# Tuning a minibinder against a bacterial NADH-quinone oxidoreductase

The target comes from a bacterial NADH-quinone oxidoreductase, a respiratory enzyme. The site spans a largely hydrophobic face of beta strands, an adjacent helical patch and several loops.

Target sequence: MPAPETAMMINVDAPKAAETCLKLRESGFSVLTMLTAKCKDDGFEMVYMLDNWETRERVFVFAFLSAHDPKIRSLTPDWEAADWLEREVYDMFGITFEGHPNLKRIITPENFTGHPLRKDFTDTD

Starting binder, 64 residues in three helices: MKGFSKETREYLQAKKALLDAIGSPDFLKKVEEFIKAMERLAKAKPELAEQINKDIEAFEAVLR

Here is the predicted structure of the unmutated complex.
Amino acid sequence: MPAPETAMMINVDAPKAAETCLKLRESGFSVLTMLTAKCKDDGFEMVYMLDNWETRERVFVFAFLSAHDPKIRSLTPDWEAADWLEREVYDMFGITFEGHPNLKRIITPENFTGHPLRKDFTDTD
Amino acid sequence: MKGFSKETREYLQAKKALLDAIGSPDFLKKVEEFIKAMERLAKAKPELAEQINKDIEAFEAVLR
Repeated sequence: MPAPETAMMINVDAPKAAETCLKLRESGFSVLTMLTAKCKDDGFEMVYMLDNWETRERVFVFAFLSAHDPKIRSLTPDWEAADWLEREVYDMFGITFEGHPNLKRIITPENFTGHPLRKDFTDTD
Repeated sequence: MKGFSKETREYLQAKKALLDAIGSPDFLKKVEEFIKAMERLAKAKPELAEQINKDIEAFEAVLR
């Protein structure tokens, strides 16, 4: 297992995130280990964790999304492993994935209101 | 969190802790904790188990 300090960390503009991940897959980072987000003060940080199981190399790709209408290109049409991961992010944060064929909640109940991992979410509603 | 099972809350908490640990010496420990939370969630919610088990496999490879 490579040490954490040897993992590559790449920051990209949001419109470039999906193509960056797909180029990395073509270069050997063919395992999409994580696709998720973190809340930031004025938006969200997308986090993609890509692994090459043959070389044991790892790349993190980060992209910032504005809090206003957070959206990003879906990987799912080109990388089926992204399907469930993108649905979870939509469910938890309300980030939309453009081009996802079935972007619906997967963890919260169908009638659930809100996105529970947003900073402004409250359990009392 | 109202409306969530214990296993769902623990899964979400473990995922947040993992994200906060990216780039730190604690990262692999948080991967281990996240795998355990995923295992408990898969048992509690069988309808999610197929997808969660694929994620577990990928994260177990991180530890090897």

All structures and effects described here were predicted computationally, and none was measured. Each variant was made from the baseline, the best design up to that point. Residues belong to the binder unless marked as the target's.

## Helix 3 and its lead-in loop

With V62K/L63V, the binder was predicted to grip the target far more loosely than the starting design. V62 had rested against target M49 and R58. Lysine formed a salt bridge with target D51 but left M49 and brought its charge near R58, which may have been the cost. V63 only grazed the target.

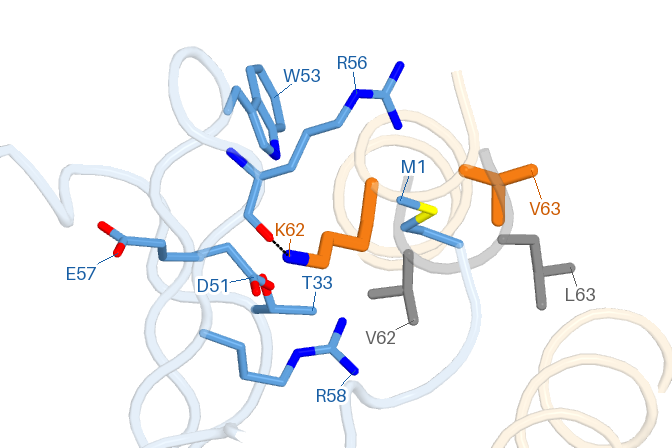
V62K/L63V near target D51, R56 and R58, with old side chains gray, new ones orange and target residues blue. These views use one predicted model apiece and draw its polar contacts as dashes; the text counts only contacts that most of the models share.

L48I/I52L made the binder more potent in predicted binding and became the baseline. L48 had only brushed target W84 and I106, whereas isoleucine settled against I106. Position 52 stayed on target W84. Both swaps changed branching without changing size, so a better fit of the pair seems likely.

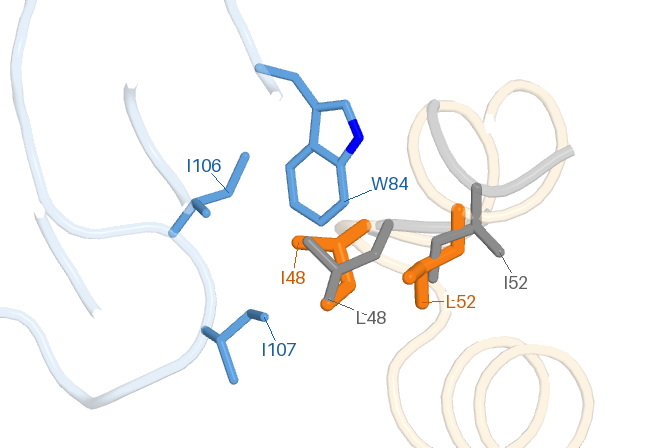
L48I/I52L beside target W84, I106 and I107.

## The N-terminus and the target's loops

The F4Y/D55N variant was modelled as neither stronger nor weaker than the baseline and was set aside. Y4 kept target F112 and P116 but left T108, and N55 gave up the aspartate's hydrogen bond to target W84. That bond was apparently dispensable.

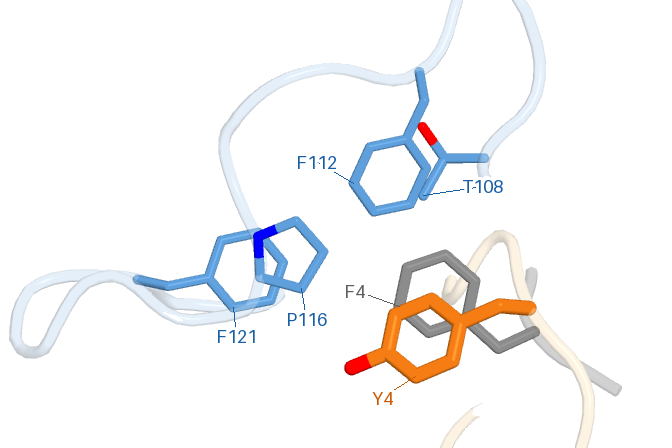
F4Y among target T108, F112 and P116.

F4Y/K15A/S24Q/R64M sharply weakened predicted affinity. Alanine removed K15's salt bridge to target E88 and its contact with target L117, a plausible cause, though not an isolated one. Y4 retained only target F112, position 24 stayed off the interface, and M64 made a backbone hydrogen bond to target R56.

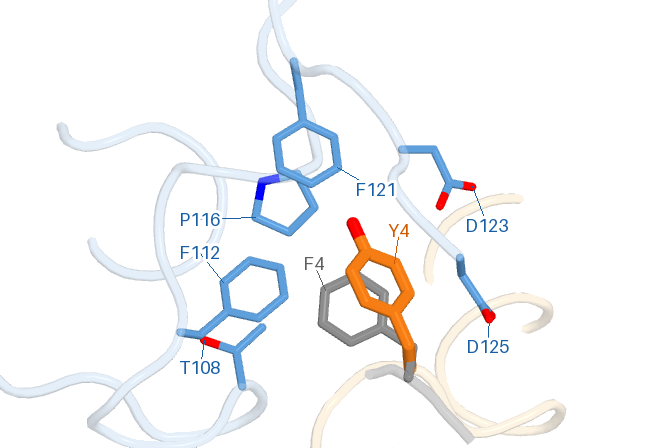
F4Y with target T108, F112, P116 and D123.

For I48L/L63R, the computed verdict was an impaired binder. Leucine merely skimmed target I106, where isoleucine had been seated, and position 63 had no steady contact before or after. The contacts don't establish which mutation was responsible.

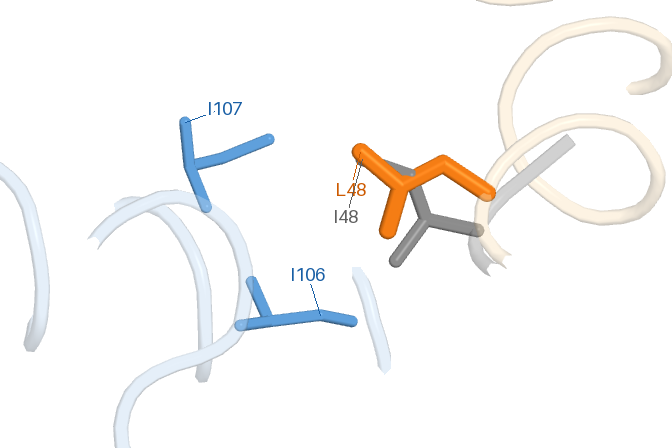
I48L next to target I106 and I107.

Once K2R/F4L was made, the binder was expected to hold the target more tightly, and both mutations were carried forward. K2 had grazed target D123, while R2 lay against target T124. The smaller L4 kept target T108 and F112, and binder M1 took over target P116 and gained a backbone hydrogen bond to target D123. The whole N-terminus may have seated better.

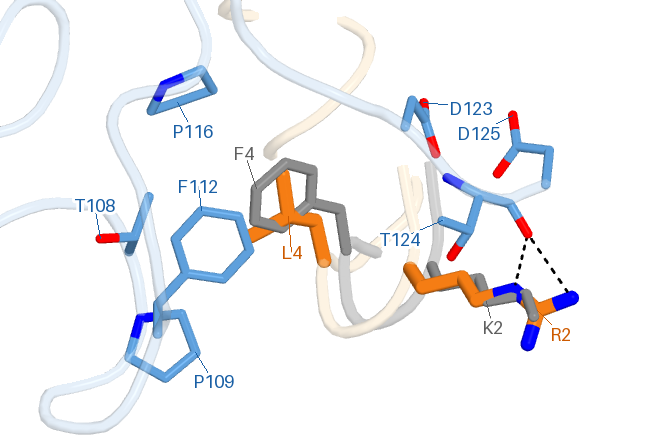
K2R/F4L with target T108, F112, P116, D123 and T124.

G3H/I48L left predicted binding about as potent as before, so the baseline stood. Glycine had hardly reached the target, but histidine hydrogen-bonded to target D123. Position 48 shifted from target I106 to W84, and gains and losses elsewhere may have cancelled.

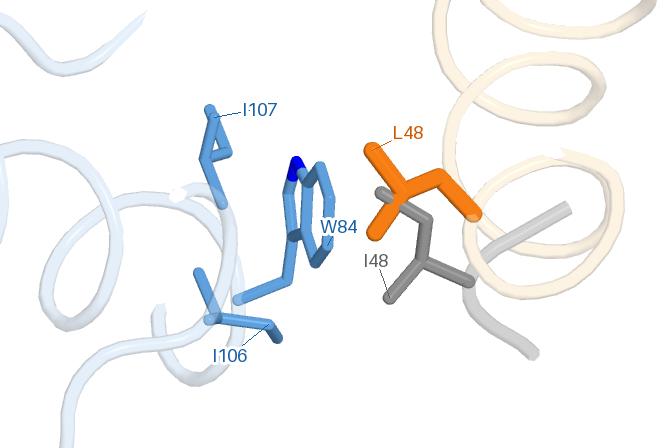
I48L beside target W84, I106 and I107.

## Across the strand face and helical patch

Built from the same baseline, L19E/F27T/I48V/L52M was by far the weaker binder in the prediction. E19 replaced nonpolar contact with target T36 by a hydrogen bond, and T27 lost target M49. V48 reached target W84, but M52 largely let go of it. Stripping hydrophobic cover from both patches probably hurt.

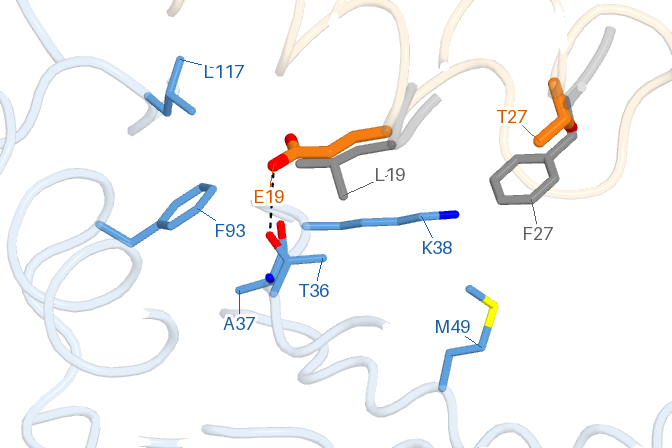
L19E/F27T near target T36, K38 and M49.

F27M/L52W greatly reduced predicted affinity. Methionine only brushed target M49, where the ring had rested, and the bulky W52 met target I107 instead of W84. This suggests that hydrophobicity needed the proper shape, although the two effects can't be separated.

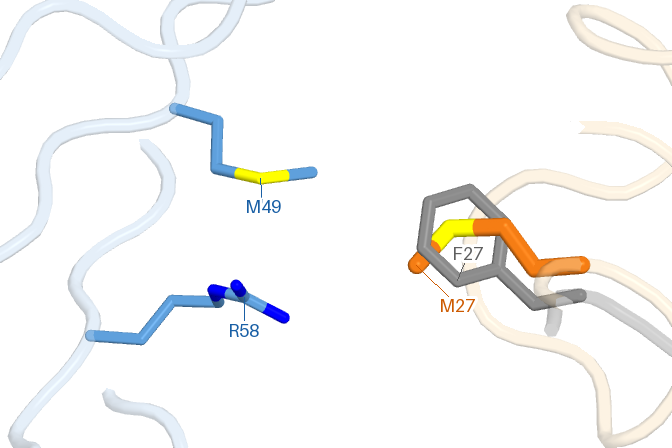
F27M beside target M49 and R58.

The predicted verdict on Y11W/L19A/K45F/A58I was impaired binding. W11 added contact with target M92 but lost tyrosine's hydrogen bond to target E88, and K15 lost packing there too, so a disturbed polar cluster is one possible cause. A19 touched target K38 instead of T36, F45 found no steady partner, and I58 stayed on target T33.

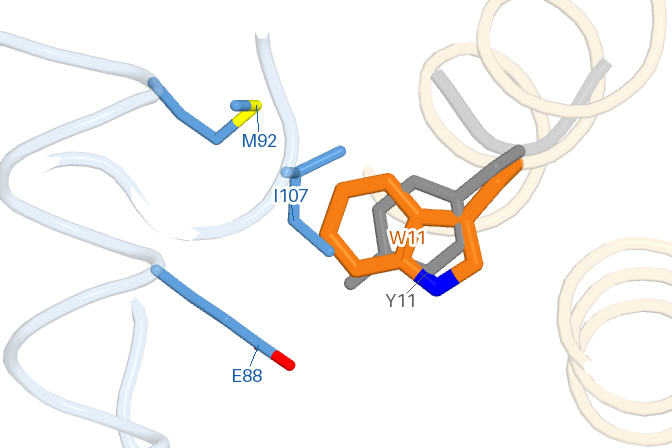
Y11W with target E88, M92 and I107.

With K16A/K45R/I48L/Q51N, the modelled grip was about as tight as the baseline's, and nothing was kept. R45 hydrogen-bonded to the backbone of target I107, perhaps offsetting L48's looser contact with target I106. N51 still met target W84, and A16 gave up only a glancing contact.

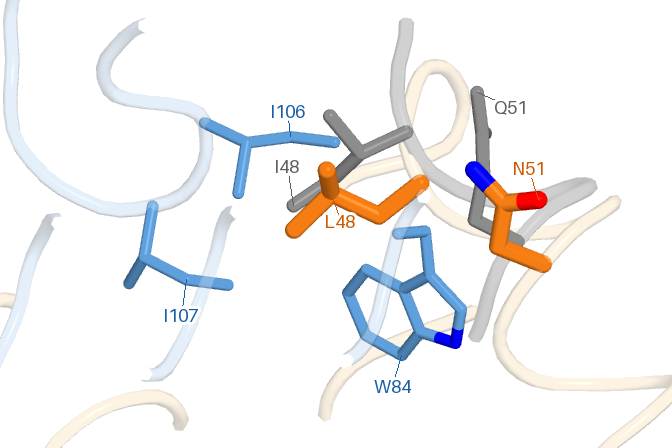
I48L/Q51N near target W84, I106 and I107.

## Helices 1 and 2

G3H/L12F/L28F/D55S rendered the binder more potent in predicted binding and became the new baseline. F12 kept target M92 and L117 while trading P116 for E88, and F28 reached target P4, where leucine had had no partner. H3 lay against target F112 and hydrogen-bonded to D123, while S55 lost the bond to target W84. The added ring surface plausibly helped, but no single mutation can take the credit.

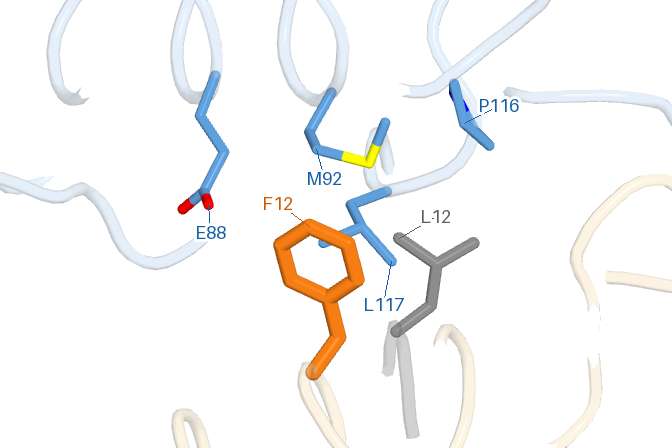
L12F among target E88, M92, P116 and L117.

The H3L/F12P/D20Q/F28Y variant was computed to be a much weaker binder. L3 lost histidine's contacts, Q20 lost a salt bridge to target K38, and Y28 stayed on target P4. P12 still touched target M92 and L117, but proline lacks the backbone NH that a helix relies on and may have distorted helix 1.

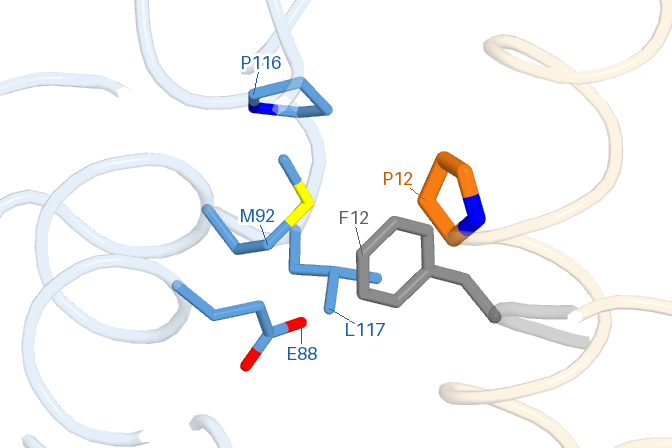
F12P among target E88, M92, P116 and L117.

F28Y/A58N left predicted affinity essentially unchanged and was not adopted. Y28 kept target P4 and added a hydrogen bond to target R58, while binder N58 kept target T33 and added V31. New polar contacts often just repay the cost of shedding water, which may have happened here.

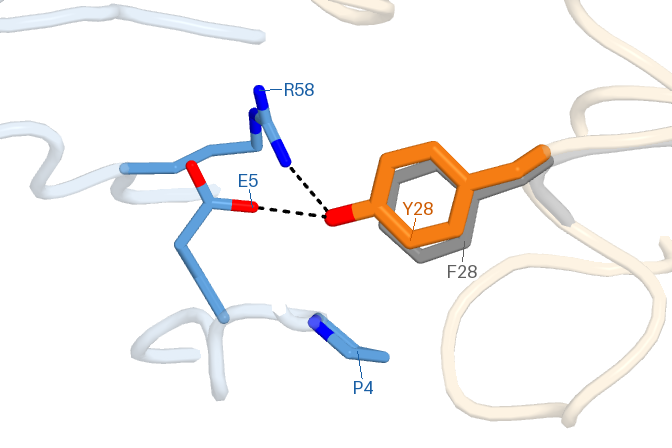
F28Y with target P4, E5 and R58.

## The loop after helix 1 and the C-terminal end

For L4F/K15L/I22V/V62G, the modelled verdict was a severely impaired binder. L15 could not form the salt bridge to target E88, and G62 lost valine's seat on target M49 and R58. These looked like the likelier causes, since V22 still met target M9 and F60, and F4 made firmer contacts than leucine had, with target M92 and P116.

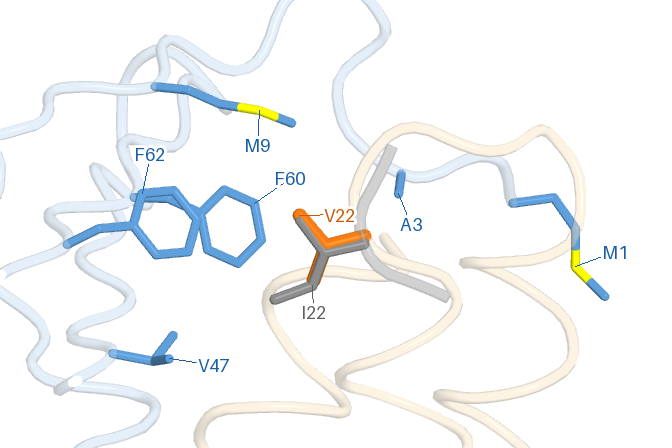
I22V near target M9, V47 and F60.

After I22M/A61L, the binder was predicted to hold on far more loosely. M22 kept target F60 but left M9 for M34 and V47, while L61 stayed on target W53. Farther away, H3 lost its hydrogen bond to target D123. The contacts don't readily explain so large a drop.

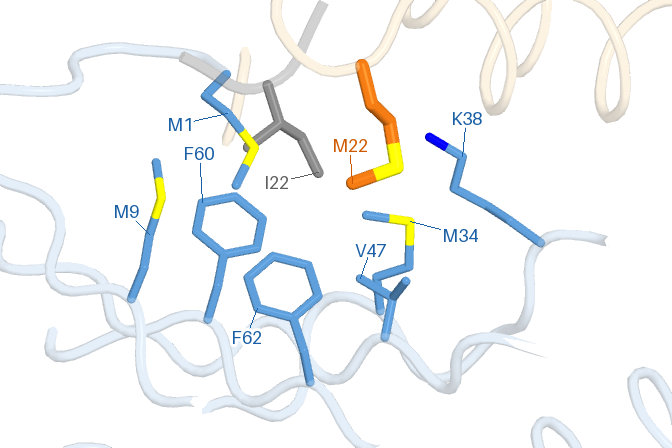
I22M with target M9, M34, V47 and F60.

I22D/K45L made predicted binding far less potent. D22 formed a salt bridge with target K38 but abandoned M9 and F60, while position 45 still only grazed target I107. The charge pair was probably a poor substitute for isoleucine's hydrophobic fit.

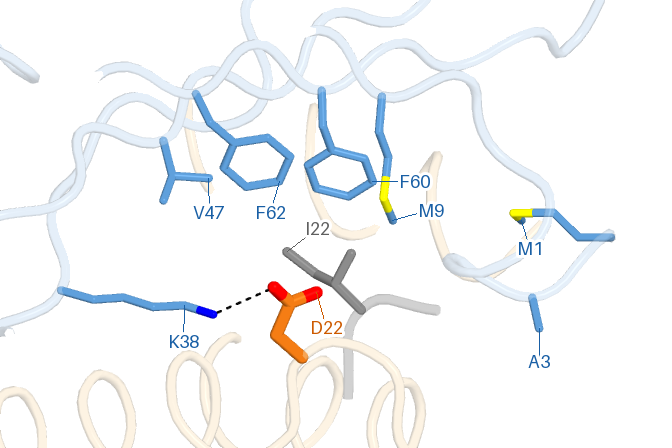
I22D with target M9, K38 and F60.

The D20W/R64D variant was predicted to be neither stronger nor weaker, leaving the baseline in place. W20 lost the salt bridge to target K38, which suggests that it mattered little. Position 64 kept its hydrogen bond to target R56 despite the charge reversal, as a backbone bond can.

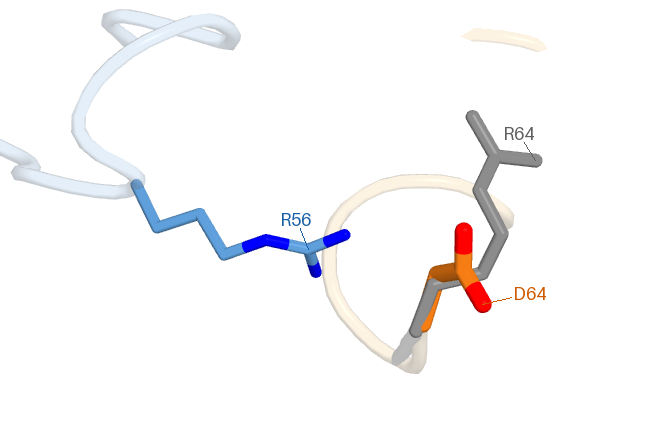
R64D beside target R56.

## What this target wants from a binder

The best design carried L48I/I52L, K2R/F4L and G3H/L12F/L28F/D55S, and was predicted to bind far better than the start.

Final sequence: MRHLSKETREYFQAKKALLDAIGSPDFFKKVEEFIKAMERLAKAKPEIAEQLNKSIEAFEAVLR

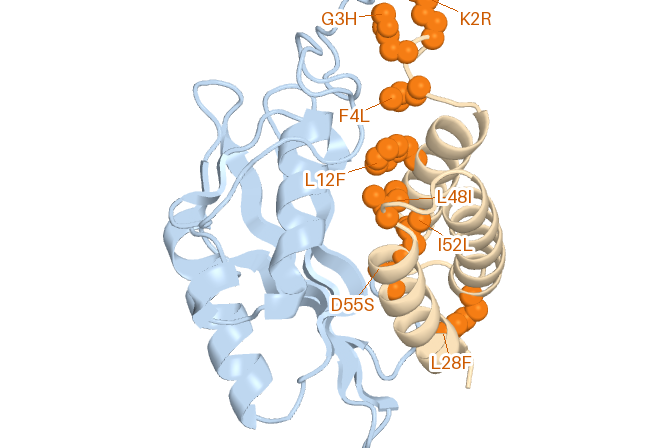
The final complex, with the target pale blue, the binder pale orange and side chains that differ from the start as orange spheres.

Mutations always came in groups, so preferences at single positions are inferences. On the strand face, the predictions favored well-fitted hydrophobic residues: L19 on target M34, T36 and V47, I22 on target M9 and F60, and F27, F59 and V62 around target M49.

At the helical patch, they favored a positive K15 and a hydrogen-bonding Y11 facing target E88, with F12 alongside and the aliphatic I48 and L52 on target W84. Along the target's loops, the favored combination included R2 and H3 at target D123, leucine at position 4, and an aromatic residue at 28 against target P4. Positions 20, 55 and 64 appeared tolerant.

The predictions disfavored variants that removed K15, put proline in helix 1, placed charged or polar residues at 19, 22, 27 or 62, or swapped I22, F27 or L52 for differently shaped hydrophobic residues. New salt bridges did not rescue variants that gave up hydrophobic contact on the strand face.